Scientist: What surface of the target does the binder cover?

Colleague: A mostly helical face of adenosylmethionine decarboxylase from a Thermodesulfobacteriota bacterium, with hydrophobic patches flanked by charged side chains. Every structure and outcome here is predicted, and no binding is measured.

Scientist: Here is the target: MEGKTLLVNIYNVLPELLSSDEIVKLLLIRTIEAADMTPVLHTLQIAHFPIPVKDKGFRGEYGLSAGIVLIESHVYIHTWPEKNYMRYEMSSCKDFGEKKVLNVLKTILGNKIKIEYQAIPWEIKNE

And here is the starting minibinder, our first reference: QTMTLEELKKRFKESYQRFVENADNDREAAREFVRLAKIYSEEYKKISGDEEPEIYYLLAVFQ

One design changes A to R at position 37, Y to Q at 57 and F to D at 62. A37 rests against target E22, Y57 grazes K25, and F62 lies on L26 and R30. Is affinity expected to increase?

Colleague: No, a large decrease is expected, and no reliable binding pose emerges. Replacing an aromatic ring with a charge beside target L26 could be costly, but the three effects cannot be separated.

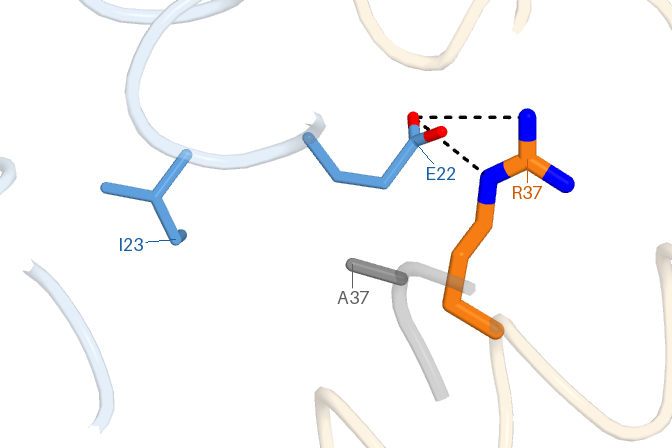
A to R at binder position 37 near target E22 and I23, with the old side chain gray, the new one orange and target residues blue. In every panel, a dashed line is a polar contact in that particular model; only those that persist from model to model count as bonds in the text.

Scientist: Take A to V at position 30, where alanine just brushes target L14. Would that outcompete the reference?

Colleague: Plausibly it would, and it becomes the reference. Valine reaches target L14, E16 and L17, so added packing may explain the predicted gain, although binder N25 loses a backbone hydrogen bond.

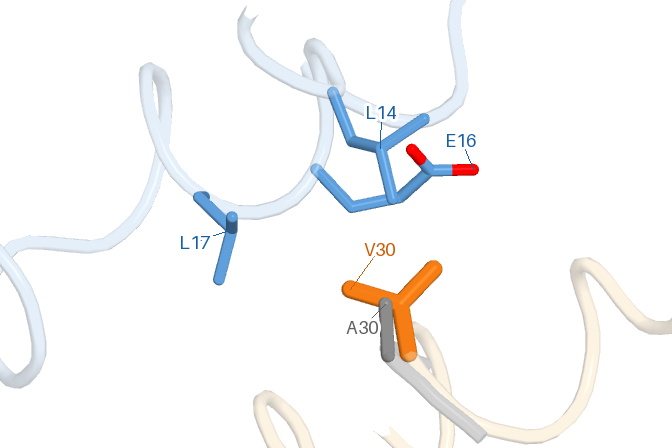
A to V at binder position 30, with target L14, E16 and L17.

Scientist: For E to Y at position 28, which has no steady target contact, which way does binding change?

Colleague: Sharply downward, in the prediction. Tyrosine finds no lasting partner either. Binder D24 loses target K112 and binder R27 loses L14, suggesting an indirect disturbance nearby.

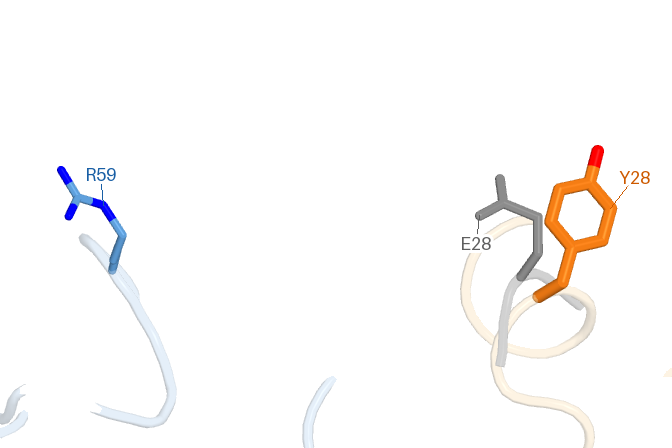
E to Y at binder position 28, with target R59.

Scientist: Y16 hydrogen-bonds to the backbone of target T107. In what direction, if any, would Y to F at position 16 move binding?

Colleague: Far downward, by prediction, with no dependable pose. Phenylalanine lacks the hydroxyl for that bond, which may help locate the binder's first helix.

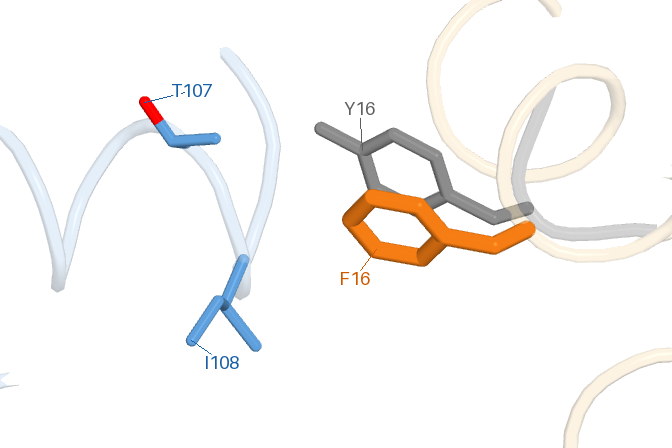
Y to F at binder position 16, overlaid on the reference pose with target T107 and I108.

Scientist: Is S to G at position 48, which makes no regular target contact, expected to raise affinity?

Colleague: No, a large drop is expected. Glycine makes none either, and binder I55 even gains target K25, so contacts do not explain it. Glycine's flexibility might loosen the second helix.

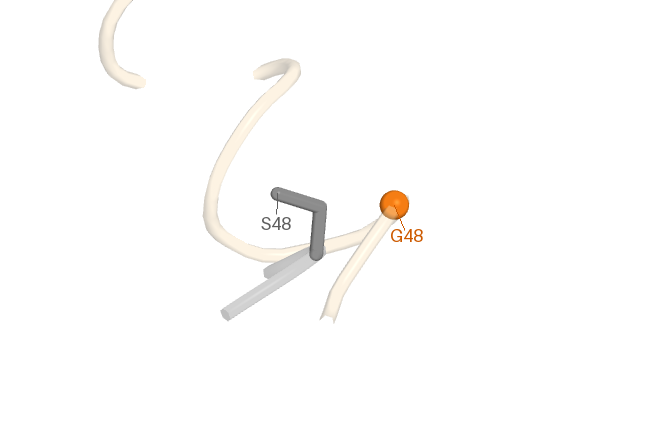
S to G at binder position 48, with no target residue close enough to draw.

Scientist: Consider E to D at position 28, K to L at 38 and L to V at 59. E28 has no steady partner, K38 meets target E22, and L59 covers I29 and R30. Would this design beat the reference?

Colleague: No, it would plausibly lose by a wide margin. The new residues keep the same partners, leaving the cause unclear. Losing a positive charge beside target E22 is one possibility.

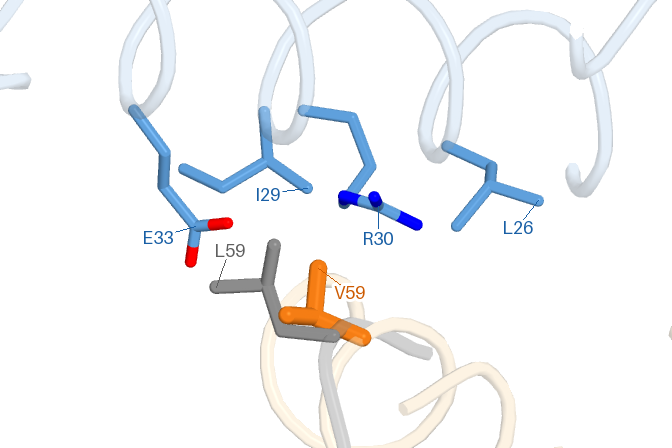
L to V at binder position 59, with target L26, I29, R30 and E33.

Scientist: Now F to H at position 19, F to Y at 33 and Y to F at 56. F19 touches target L17 and L109, F33 touches L17 and I23, and Y56 touches L41. How does binding change?

Colleague: It is predicted to deteriorate greatly, with no credible pose. The first two edits bring polar groups to a hydrophobic patch, a likely cost, though neither is isolated.

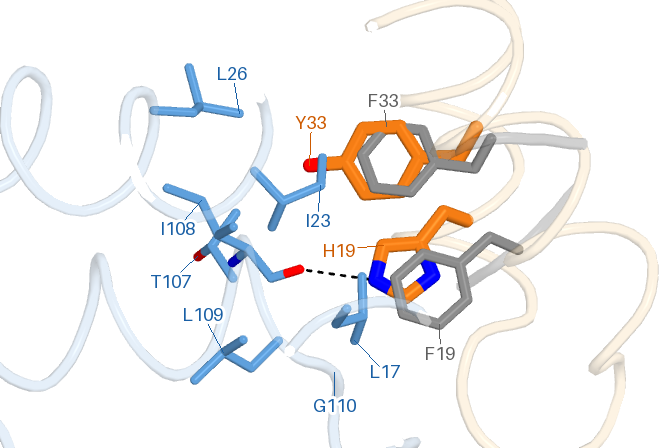
F to H at binder position 19 and F to Y at 33, with target L17, I23, L26 and T107 through G110.

Scientist: Where would V to L at position 20, F to W at 33 and L to V at 59 move binding? V20 skims target T107, F33 sits on L17 and I23, and L59 on I29 and R30.

Colleague: Steeply downward in the model, which cannot place the binder with confidence. The larger residues at 20 and 33 may crowd the interface, but any of the three could contribute.

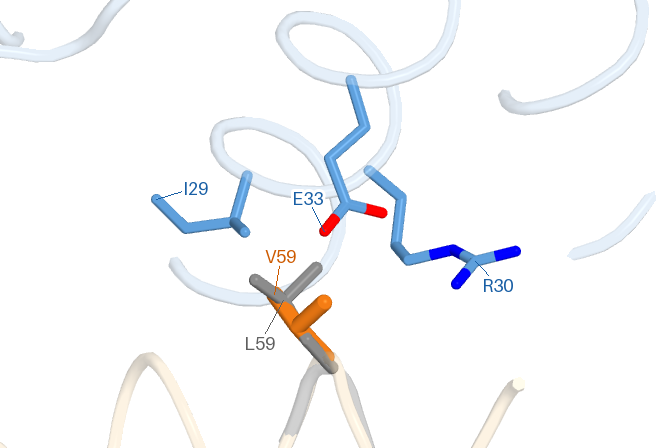
L to V at binder position 59, with target I29, R30 and E33.

Scientist: Take V to A at position 20, V to A at 30 and I to L at 55. V20 skims target T107, V30 meets L14, E16 and L17, and I55 meets I29 and L41. Should affinity increase?

Colleague: Yes, a large increase is expected, making this the reference. A20 still skims target T107, and the restored A30 only brushes L14 and L17. L55 adds K25 and L44 to its partners. Leucine's shape may suit that patch, but the credit belongs to the combination. Valine at 30 is evidently dispensable here.

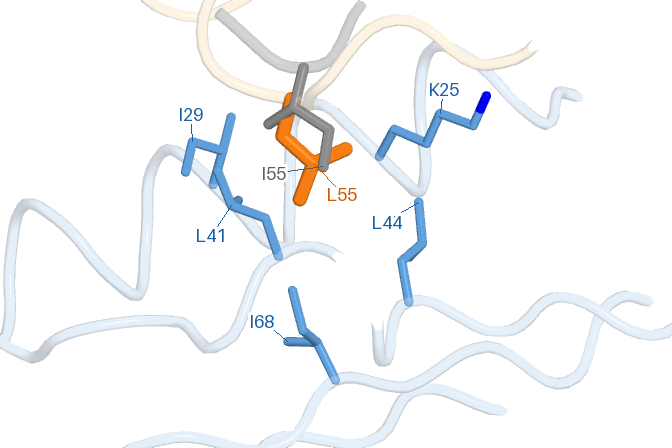
I to L at binder position 55, with target K25, I29, L41, L44 and I68.

Scientist: In this reference, Y16 hydrogen-bonds to the target's T107 backbone and leans on T107 and I108. Would Y to F at position 16 outcompete it?

Colleague: No, plausibly it would lose. The ring keeps both packing partners but the hydrogen bond goes, again suggesting that the hydroxyl matters.

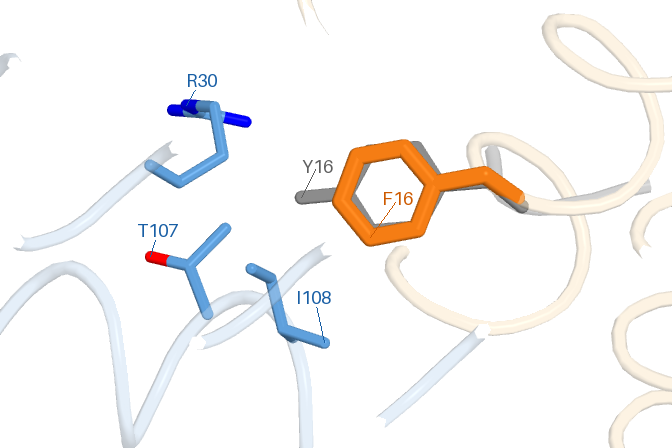
Y to F at binder position 16, with target R30, T107 and I108.

Scientist: Combine Y to F at position 16 with T to K at 2 and Y to I at 57. Of the old residues, only Y16 holds the target steadily, at T107 and I108. Which way does binding go?

Colleague: Downward, as predicted by the model. K2 and I57 find no steady partners. At target K25, binder E54 gains a salt bridge while binder L58 loses contact. The missing hydroxyl could account for the decline.

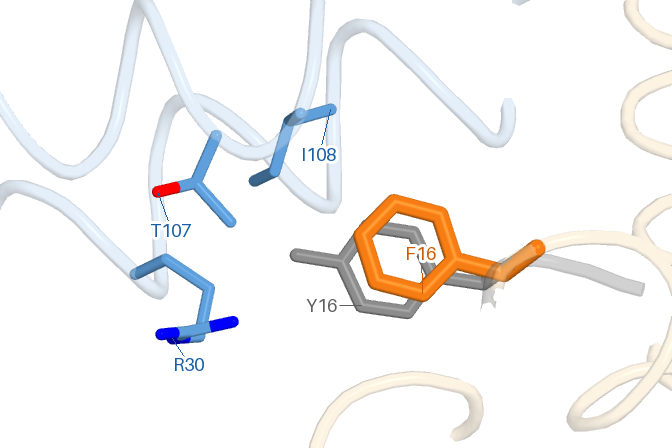
Y to F at binder position 16, beside target R30, T107 and I108.

Scientist: P53 lies in a binder loop, without persistent target contact in this reference. In what direction would P to A at position 53 move binding?

Colleague: Strongly downward, the prediction says. Alanine has no steady contact either, and binder E54 gains a salt bridge to target K25. Proline's rigidity may shape the loop that presents binder L55.

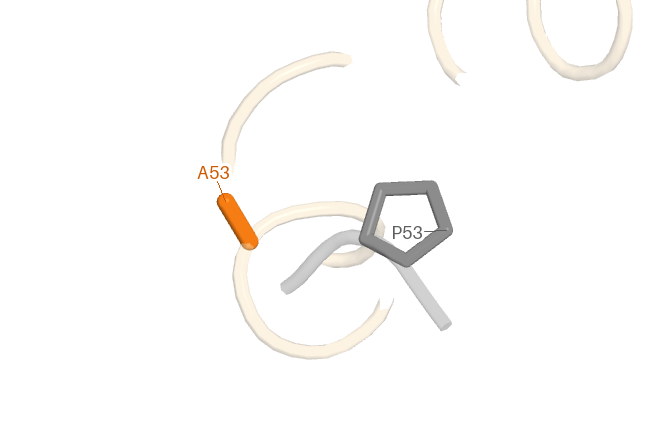
P to A at binder position 53, with the old binder overlaid on the new pose and no target residue close enough to draw.

Scientist: Is I to T at position 47, a second-helix residue with no steady target contact, expected to increase affinity?

Colleague: Yes, an increase is expected, and this becomes the reference. Threonine also lacks a partner. Binder F62 gains target T107 while binder N25 loses packing against K112, so the effect seems indirect and its cause is uncertain.

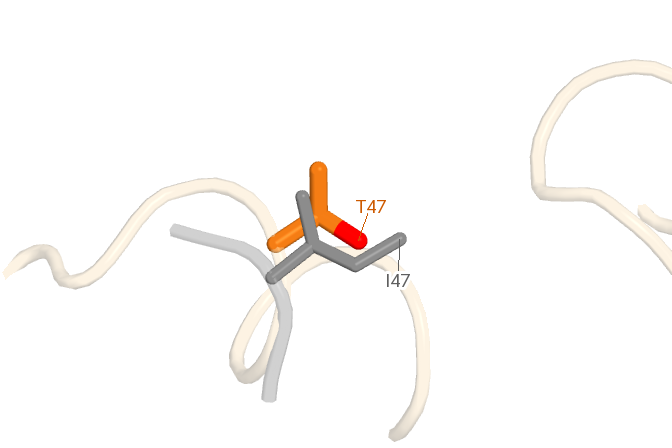
I to T at binder position 47, with no target residue close enough to draw.

Scientist: Y56 lies against target I29 and L41. Would Y to I at position 56 outcompete the reference?

Colleague: No, it would plausibly lose badly. Isoleucine holds neither partner, and binder L59, V61 and F62 each lose a contact, despite small gains elsewhere. The ring's reach probably helps seat the third helix.

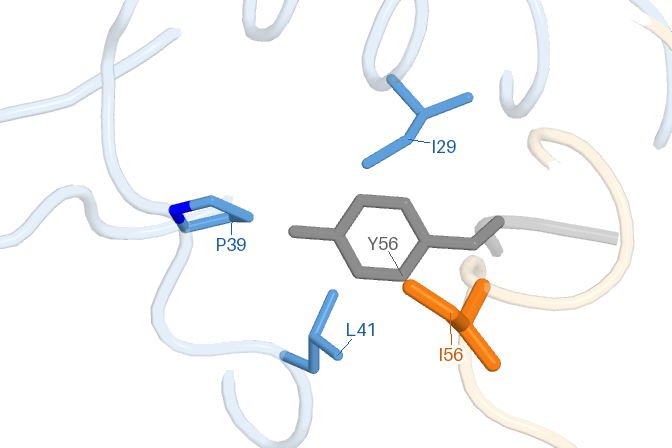
Y to I at binder position 56, with target I29, P39 and L41.

Scientist: For L to V at position 59 alone, where leucine covers target I29 and R30, how does binding change?

Colleague: It is predicted to weaken. Valine keeps both partners, so contacts alone do not explain it. Being shorter and less suited to helices, it may fit less snugly.

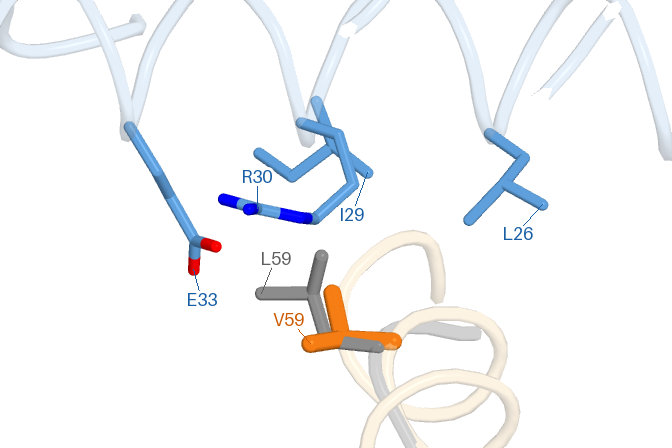
L to V at binder position 59, beside target L26, I29, R30 and E33.

Scientist: What about F to R at position 33, V to F at 34 and E to M at 54? F33 meets target L17 and I23, V34 meets E16, L17 and S20, and E54 grazes L41. Where would binding move?

Colleague: Far downward, by prediction, with no trustworthy pose. Charge on a hydrophobic patch and extra bulk beside it are plausible causes, though neither is tested alone.

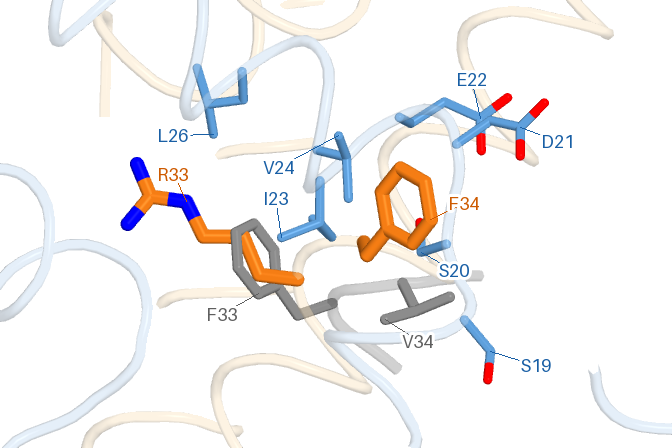
F to R at binder position 33 and V to F at 34, overlaid on the reference pose with target S19 through V24 and L26.

Scientist: Which design comes out best overall?

Colleague: The one carrying V to A at position 20, I to T at 47 and I to L at 55. Its interface is confidently modelled, and it is predicted to bind far better than the start: QTMTLEELKKRFKESYQRFAENADNDREAAREFVRLAKIYSEEYKKTSGDEEPELYYLLAVFQ

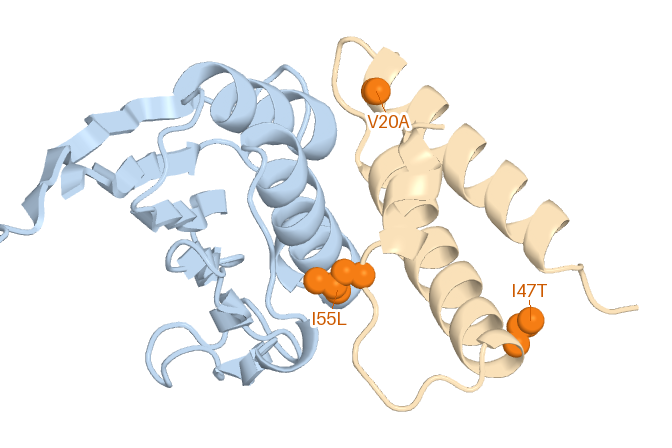
The final complex, with the target pale blue, the binder pale orange and side chains that differ from the start as orange spheres.

Scientist: So what does this target want from a binder?

Colleague: The predictions favor hydrophobic cover on two patches. Binder F19, F33 and V34 gather around target L17, with F33 reaching I23. Binder L55, Y56, L58, L59, V61 and F62 spread over target L26, I29, L41 and L44. Polar contacts frame them: binder Y16 hydrogen-bonds to the target's T107 backbone, binder R27 and R31 pair with target E16, and binder D24 pairs with target K112.

They favor keeping tyrosine at binder positions 16 and 56 and leucine at 59, and avoiding phenylalanine, isoleucine and valine there, respectively. Polar or bulkier replacements on the hydrophobic patches look risky, though that evidence comes from combined edits. They also favor keeping binder E28, S48 and P53, since residues with little direct contact may still hold the interface in shape.